Side-chain changes in a minibinder against Pas23

A phenylalanine in a loop near the N-terminus of Pas23 marked one edge of the site studied here. The site continued across helical segments, where leucine and isoleucine side chains lay among charged ones. The binder was a 94-residue minibinder that faced this surface mainly with its strands. Structures and outcomes alike were computed rather than measured, each change in binding reflecting how a prediction rated the variant's interface.

Target sequence: MPLGTPVDPAFVLGTREHAERLTEGRHAGVQAALQWLAFSHLPEDLQRFSRPFYQTAAELLIEITVDSPELTTALNSLVEAKDWAVRAGIRAKHGRPGPVARPATVVNPPLFEEPGQ

Starting binder sequence: MLTKERVLAAIDRLLARSPRFSEEDVEALRQMKAILEEAEDFSPENYLPDDPDRARVRLPDKGVRIYANKGVVFLFLRRPDGDFVSLAAELPAQ

Predicted structure:
């Protein structure tokens, strides 16, 4: 990167400062939810799992400018989904064994265990 | 007041500083500029009631969304392939 003025964090998608600027003047529940969706503090390899939720929330907040319990619930649902997506990403990265499938009856066992198919 | 002219000026300012940005970011800025120059439906709306310093503009058929707050403009472009680019700039004075 060439030398220049430091980038203001408020200009960077996914920082807490960006979230603060985008939600200034909105209901406290909306502000809190977008803060939970901020992702710039996460390890670089995990940020990609959180980023789509922040992007979705940002677009939603531009579309819906009237705060409501329904909007807060939608944003909190995104926070929950993001938390599970990051946890799933961590599990995949660490290669932890899943639960061992227990055959109920061995008449014609599968050659390869497949989830939910 | 958020106007098309101020947003275009902000984009031109970012493009003048383009050596700081990736080719993807520069292309996104050029795409947004072209979209805005041709837009007939640039209609700023208040982002919050009773707050003239915050405004939004939506051009959803082109994937462009703009949010302005107290002299800062956020520029969002979602491309048809789902790619998403976000940039921010200072709005030039009126």

Each variant was built on the best design so far, the incumbent, and compared with it. All changes were in the binder.

The first variant combined R to E at position 20, in the first helix, with V to W at position 72, in the third strand. R20 had grazed target P2, and V72 had rested against the loop phenylalanine, target F11. Predicted binding was stronger than that of the starting design, and this variant became the incumbent. E20 made no lasting contact, whereas W72 reached target P9, F11 and R21. The pose shifted: binder R13 paired with target D8, binder F21 met target A10 and V12, and binder Y47 lost its hold on target L22 and R26. The broad indole plausibly covered surface that valine could not, although the two changes were not separated.

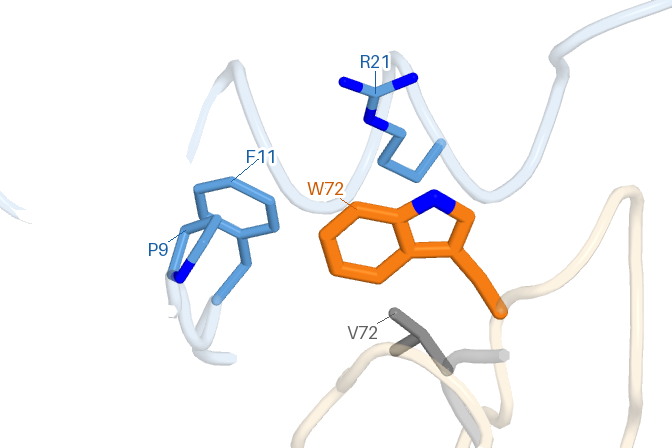
V to W at position 72 beside target P9, F11 and R21, with the old side chain gray, the new one orange and target residues blue. Throughout, dashed lines are the polar contacts of just the one model drawn; a bond that most other predictions lack is treated as absent in the text.

R to M at position 17 was paired with F to L at position 76. R17, in the first helix, had hydrogen-bonded to the backbone of target D8, and F76, in the third strand, had lain against target I62. The variant was predicted to bind far worse and was dropped. M17 only brushed target A10, and L76 still touched I62, but binder R65 no longer did. The lost hydrogen bond, the smaller side chain at 76, or both could have been responsible.

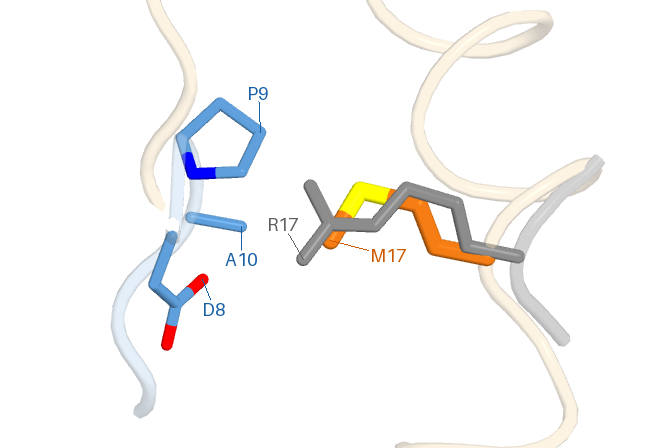
R to M at position 17, with target D8, P9 and A10.

W to Y at position 72 exchanged the ring that spanned target P9, F11 and R21. Against the incumbent, the computed result was worse, and tryptophan stayed. Y72 kept F11 and R21 but touched target A10 in place of P9, while binder R13 and F21 lost their contacts with the same target loop. An aromatic ring alone appeared insufficient, and the larger indole may have helped seat the loop against the binder.

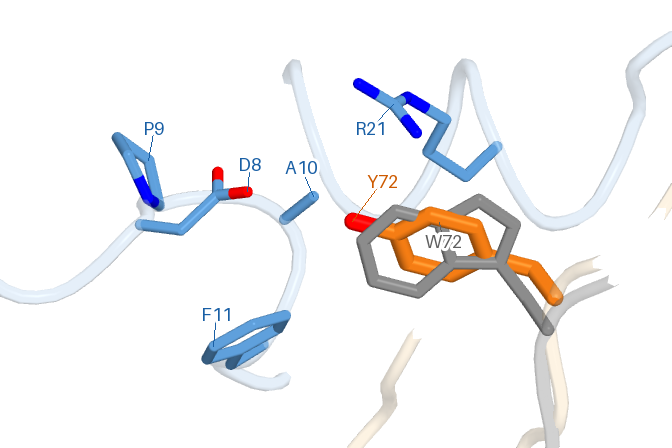
W to Y at position 72, with target D8, P9, A10, F11 and R21.

N to W at position 69, in the second strand, replaced an amide that hydrogen-bonded to the backbone of target R21, L22 and E24. The prediction judged this strongly detrimental, and N69 was retained. W69 leaned on E24 and made none of those bonds. A compact amide can satisfy backbone groups exposed at the end of a helix, a role for which a bulky indole was probably ill suited.

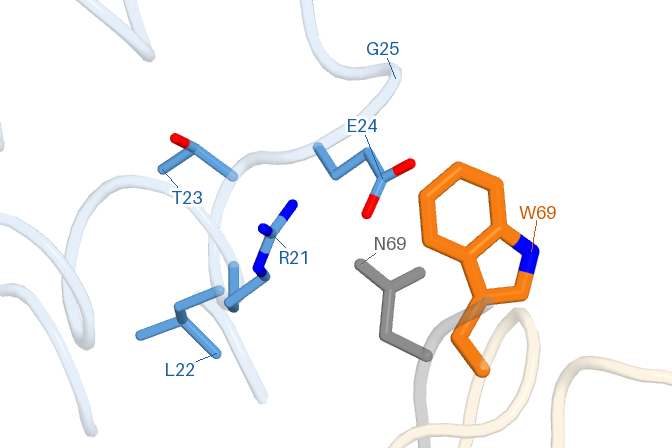
N to W at position 69, with target R21 through G25.

W to R at position 72 was tested with L to W at position 87, in the fourth strand. W72 had covered target P9, F11 and R21, whereas L87 had only skimmed target F11 and V12. Modelled binding was much weaker than the incumbent's, and neither change was kept. The binder could not be placed reliably, leaving no new contacts to interpret. A positive charge near target R21 or excess bulk at 87 might each have contributed.

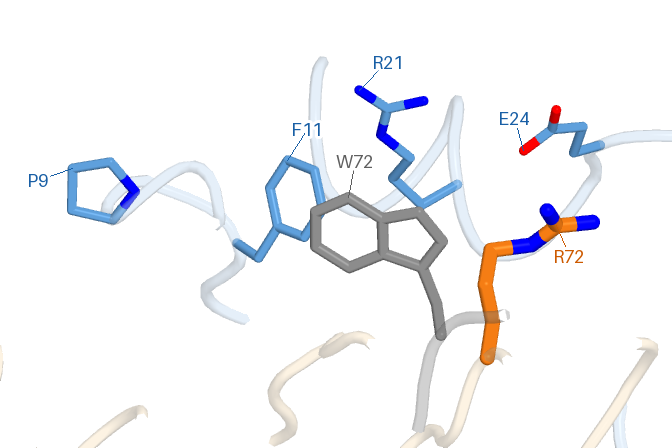
W to R at position 72, with target P9, F11, R21 and E24.

F to I at position 21 altered a binder loop residue that lay against target A10 and V12. This variant was expected to bind less well and was set aside. I21 had no persistent contact with the target, and the salt bridge from binder R13 to target D8 disappeared. The shorter, branched side chain presumably lacked the reach of the phenyl ring.

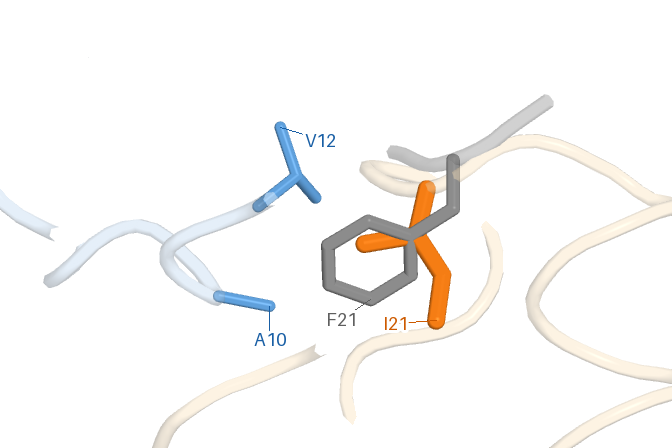
F to I at position 21, with target A10 and V12.

F to E at position 21 put a carboxylate in place of the same ring over target A10 and V12. Relative to the incumbent, the prediction was worse, so F21 remained. E21 hardly reached either residue, and a new hydrogen bond from binder R54 to the backbone of target E24 did not compensate. Together with the isoleucine result, this suggested that the small nonpolar patch favored a large, flat hydrophobic partner.

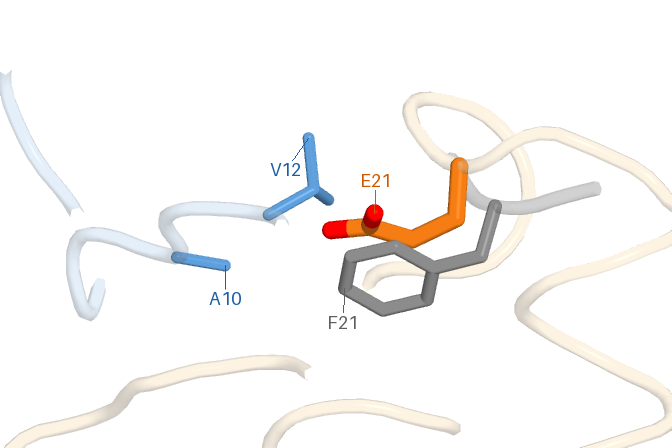
F to E at position 21, with target A10 and V12.

F to E at position 74, in the third strand, replaced a ring nestled against target H18, R21 and L22. The computed verdict was severely detrimental, and the change was discarded. No dependable arrangement of the complex emerged. Although glutamate might in principle have paired with R21, the likelier effect was a loss of nonpolar packing and the cost of burying a charge beside L22.

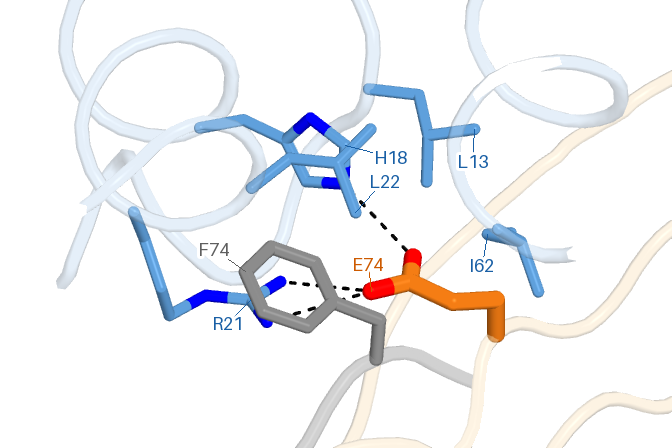
F to E at position 74, with target L13, H18, R21, L22 and I62.

D to S at position 83, in the fourth strand, shortened a residue that hydrogen-bonded to target Q55. Predicted binding was on par with that of the incumbent, which was kept. S83 made no consistent contact, while binder R56 gained a salt bridge to target E63. The bond to Q55 seemed to be worth little, or its loss was offset by the new pairing.

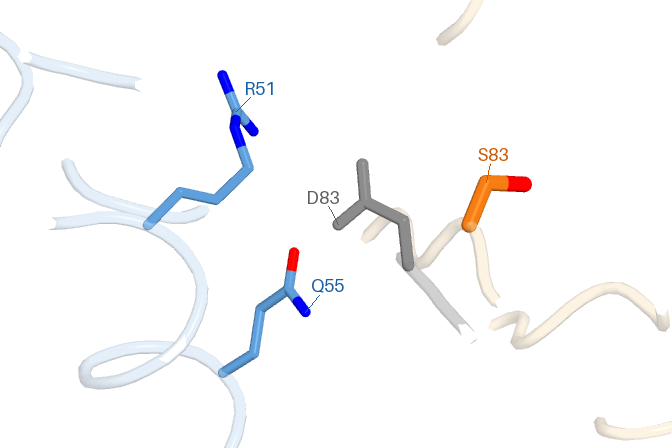
D to S at position 83, with target R51 and Q55.

S to L at position 86 enlarged a fourth-strand residue that touched target L13, shared a backbone hydrogen bond with it, and also hydrogen-bonded to target H18. The variant was modelled as binding much worse and was not adopted. L86 contacted L13 and H18, but both hydrogen bonds were gone and the pose shifted, separating binder R13 and F21 from target D8, A10 and V12. Leucine probably took up too much room for the strand to lie close to the target backbone.

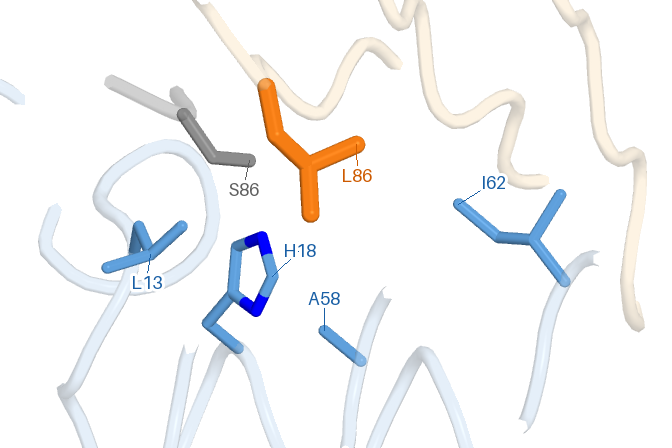
S to L at position 86, with target L13, H18, A58 and I62.

Y to D at position 67, in the second strand, replaced a ring that bridged target L22 and I62. The computed comparison put this variant far below the incumbent, and Y67 stayed. D67 scarcely met I62, and backbone hydrogen bonds were lost from binder R56 to target I62 and from binder N69 to target R21 and L22. A short, charged side chain was a poor match for this hydrophobic pair, and the ring may also have steadied the neighboring polar contacts.

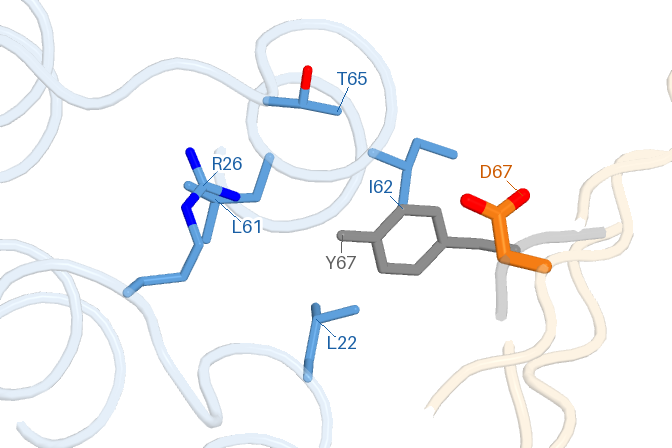
Y to D at position 67, with target L22, R26, L61, I62 and T65.

S to G at position 86 removed the side chain that touched target L13 and hydrogen-bonded to target H18. The prediction found this beneficial, and the variant became the incumbent. G86 kept only the backbone hydrogen bond with L13. Elsewhere, binder R56 gained packing and a salt bridge with target E63 and binder R54 reached target T65, while binder F21 lost target V12. Since glycine outperformed serine and leucine fell well behind it, close approach of the backbones appeared to matter more here than side-chain contact.

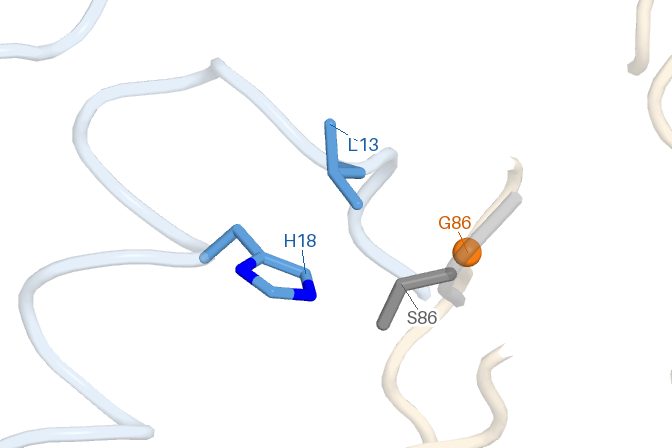
S to G at position 86, with target L13 and H18.

E to Q at position 20 neutralized a helix residue that had no regular partner on the target. Expected binding matched that of the incumbent, and E20 was left in place. Q20 was equally uninvolved, although binder F21 regained target V12. The negative charge thus seemed unimportant, which pointed toward W72 as the source of the first variant's gain without excluding a benefit from removing R20.

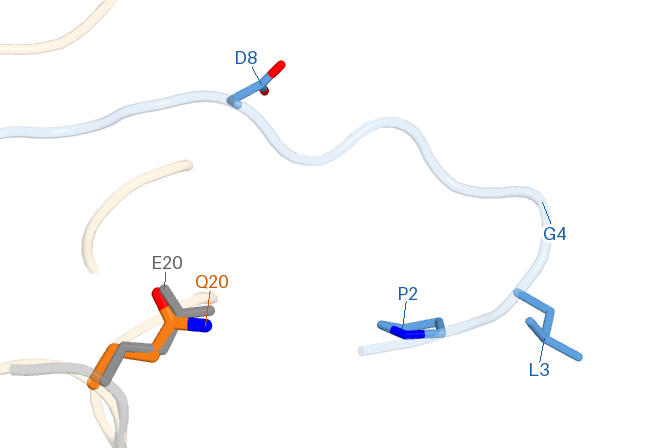
E to Q at position 20, with target P2, L3, G4 and D8.

Y to H at position 67 was combined with F to N at position 74. Y67 had lain across target L22 and I62, and F74 against target H18, R21 and L22. The variant was predicted to bind far more weakly and was rejected. H67 just grazed L22, N74 retained only L22, and binder R54 and R56 lost their recently gained contacts with target T65 and E63. The individual effects were unresolved, but the result agreed with the earlier ones in suggesting a need for large, mostly nonpolar rings around L22.

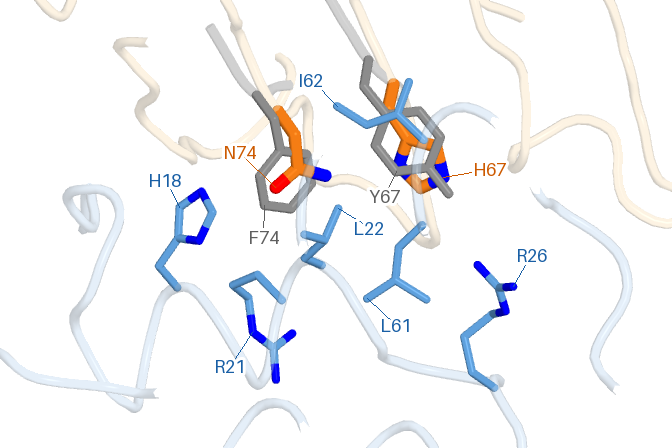
Y to H at position 67 and F to N at position 74, with target H18, R21, L22, R26, L61 and I62.

A to P at position 89 changed a fourth-strand residue in only marginal contact with target P9. Set against the incumbent, the modelled outcome was much worse, and alanine was kept. The prediction gave no trustworthy placement of the binder. So slight a contact could not explain this, but proline lacks an amide hydrogen and restricts the backbone, and it may have distorted the strand running alongside the target loop.

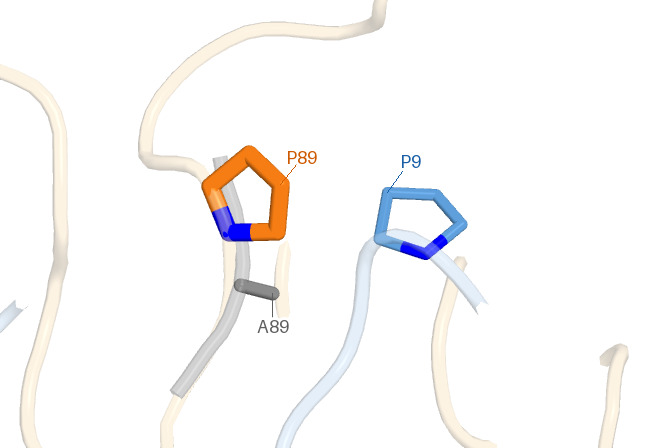
A to P at position 89 near target P9, with the variant laid onto the earlier design's pose.

F to L at position 84, also in the fourth strand, replaced a ring that rested on target Q55 and E59, at a position whose backbone hydrogen-bonded to target R51 and Q55. The change was computed to be beneficial and was carried into a new incumbent. L84 preserved these interactions and added contact with target L13. Binder F21 recovered target V12, while binder R54 and R56 lost their packing against target T65 and E63. The smaller, nonplanar leucine may have fitted better between L13 and the target helix.

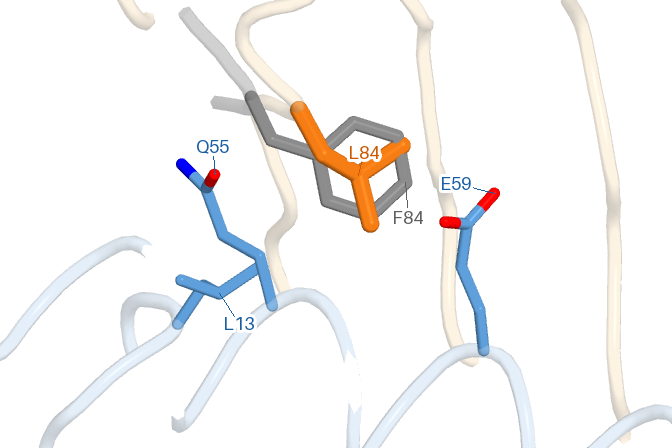
F to L at position 84, with target L13, Q55 and E59.

F to N at position 76 replaced a ring that by then contacted target L13, H18, A58 and I62. Predicted binding was weaker than that of the incumbent, and F76 was retained. N76 made only glancing contact with L13 and I62, and binder F21 slipped off target V12. A small polar amide probably left this largely hydrophobic hollow underfilled.

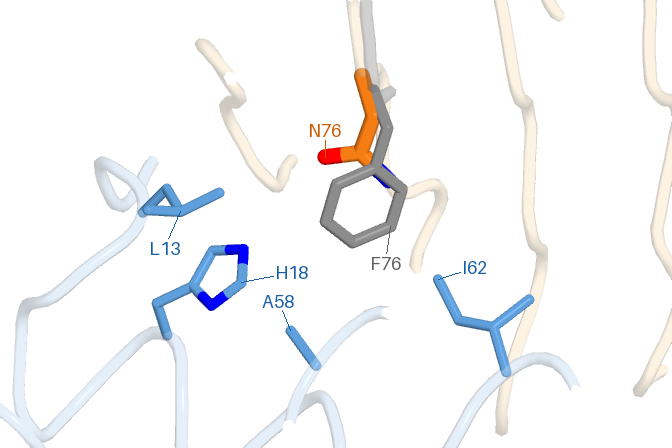
F to N at position 76, with target L13, H18, A58 and I62.

The best design overall carried R to E at position 20, V to W at position 72, F to L at position 84 and S to G at position 86. It was predicted to bind far better than the starting design, and its interface was modelled with confidence.

Final binder sequence: MLTKERVLAAIDRLLARSPEFSEEDVEALRQMKAILEEAEDFSPENYLPDDPDRARVRLPDKGVRIYANKGWVFLFLRRPDGDLVGLAAELPAQ

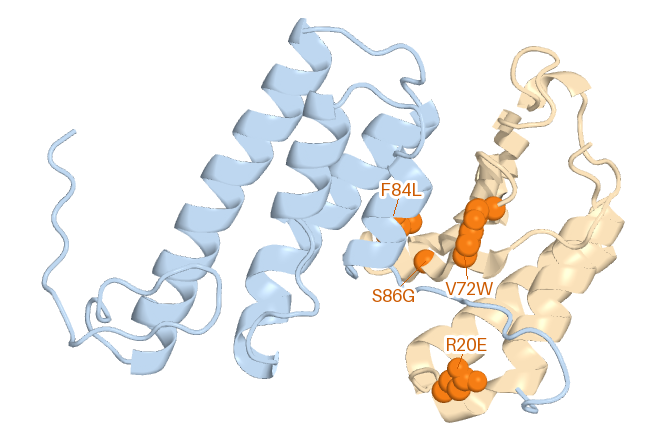
The final complex, with the target pale blue, the binder pale orange and the side chains that differ from the start as orange spheres.

Overall, the predictions favored large aromatic side chains on the binder: Y67 and F74 around target L22, F76 over target L13 and I62, W72 across target P9, F11 and R21, and F21 on target A10 and V12. Along the fourth strand they favored a close fit, with leucine at 84, glycine at 86, and backbone hydrogen bonds from binder G86 and A88 to target L13 and F11. They also preferred the compact amide of binder N69 against the backbone of target R21, L22 and E24. Binder R13, R58, R65 and R78 supplied salt bridges to target D8, E59 and E63, although these arginines were never varied. Positions 20 and 83 tolerated the neutral polar replacements tried. The predictions disfavored smaller or charged substitutes for the aromatic residues at 21, 67, 72, 74 and 76, added bulk at 69 or 86, and proline at 89.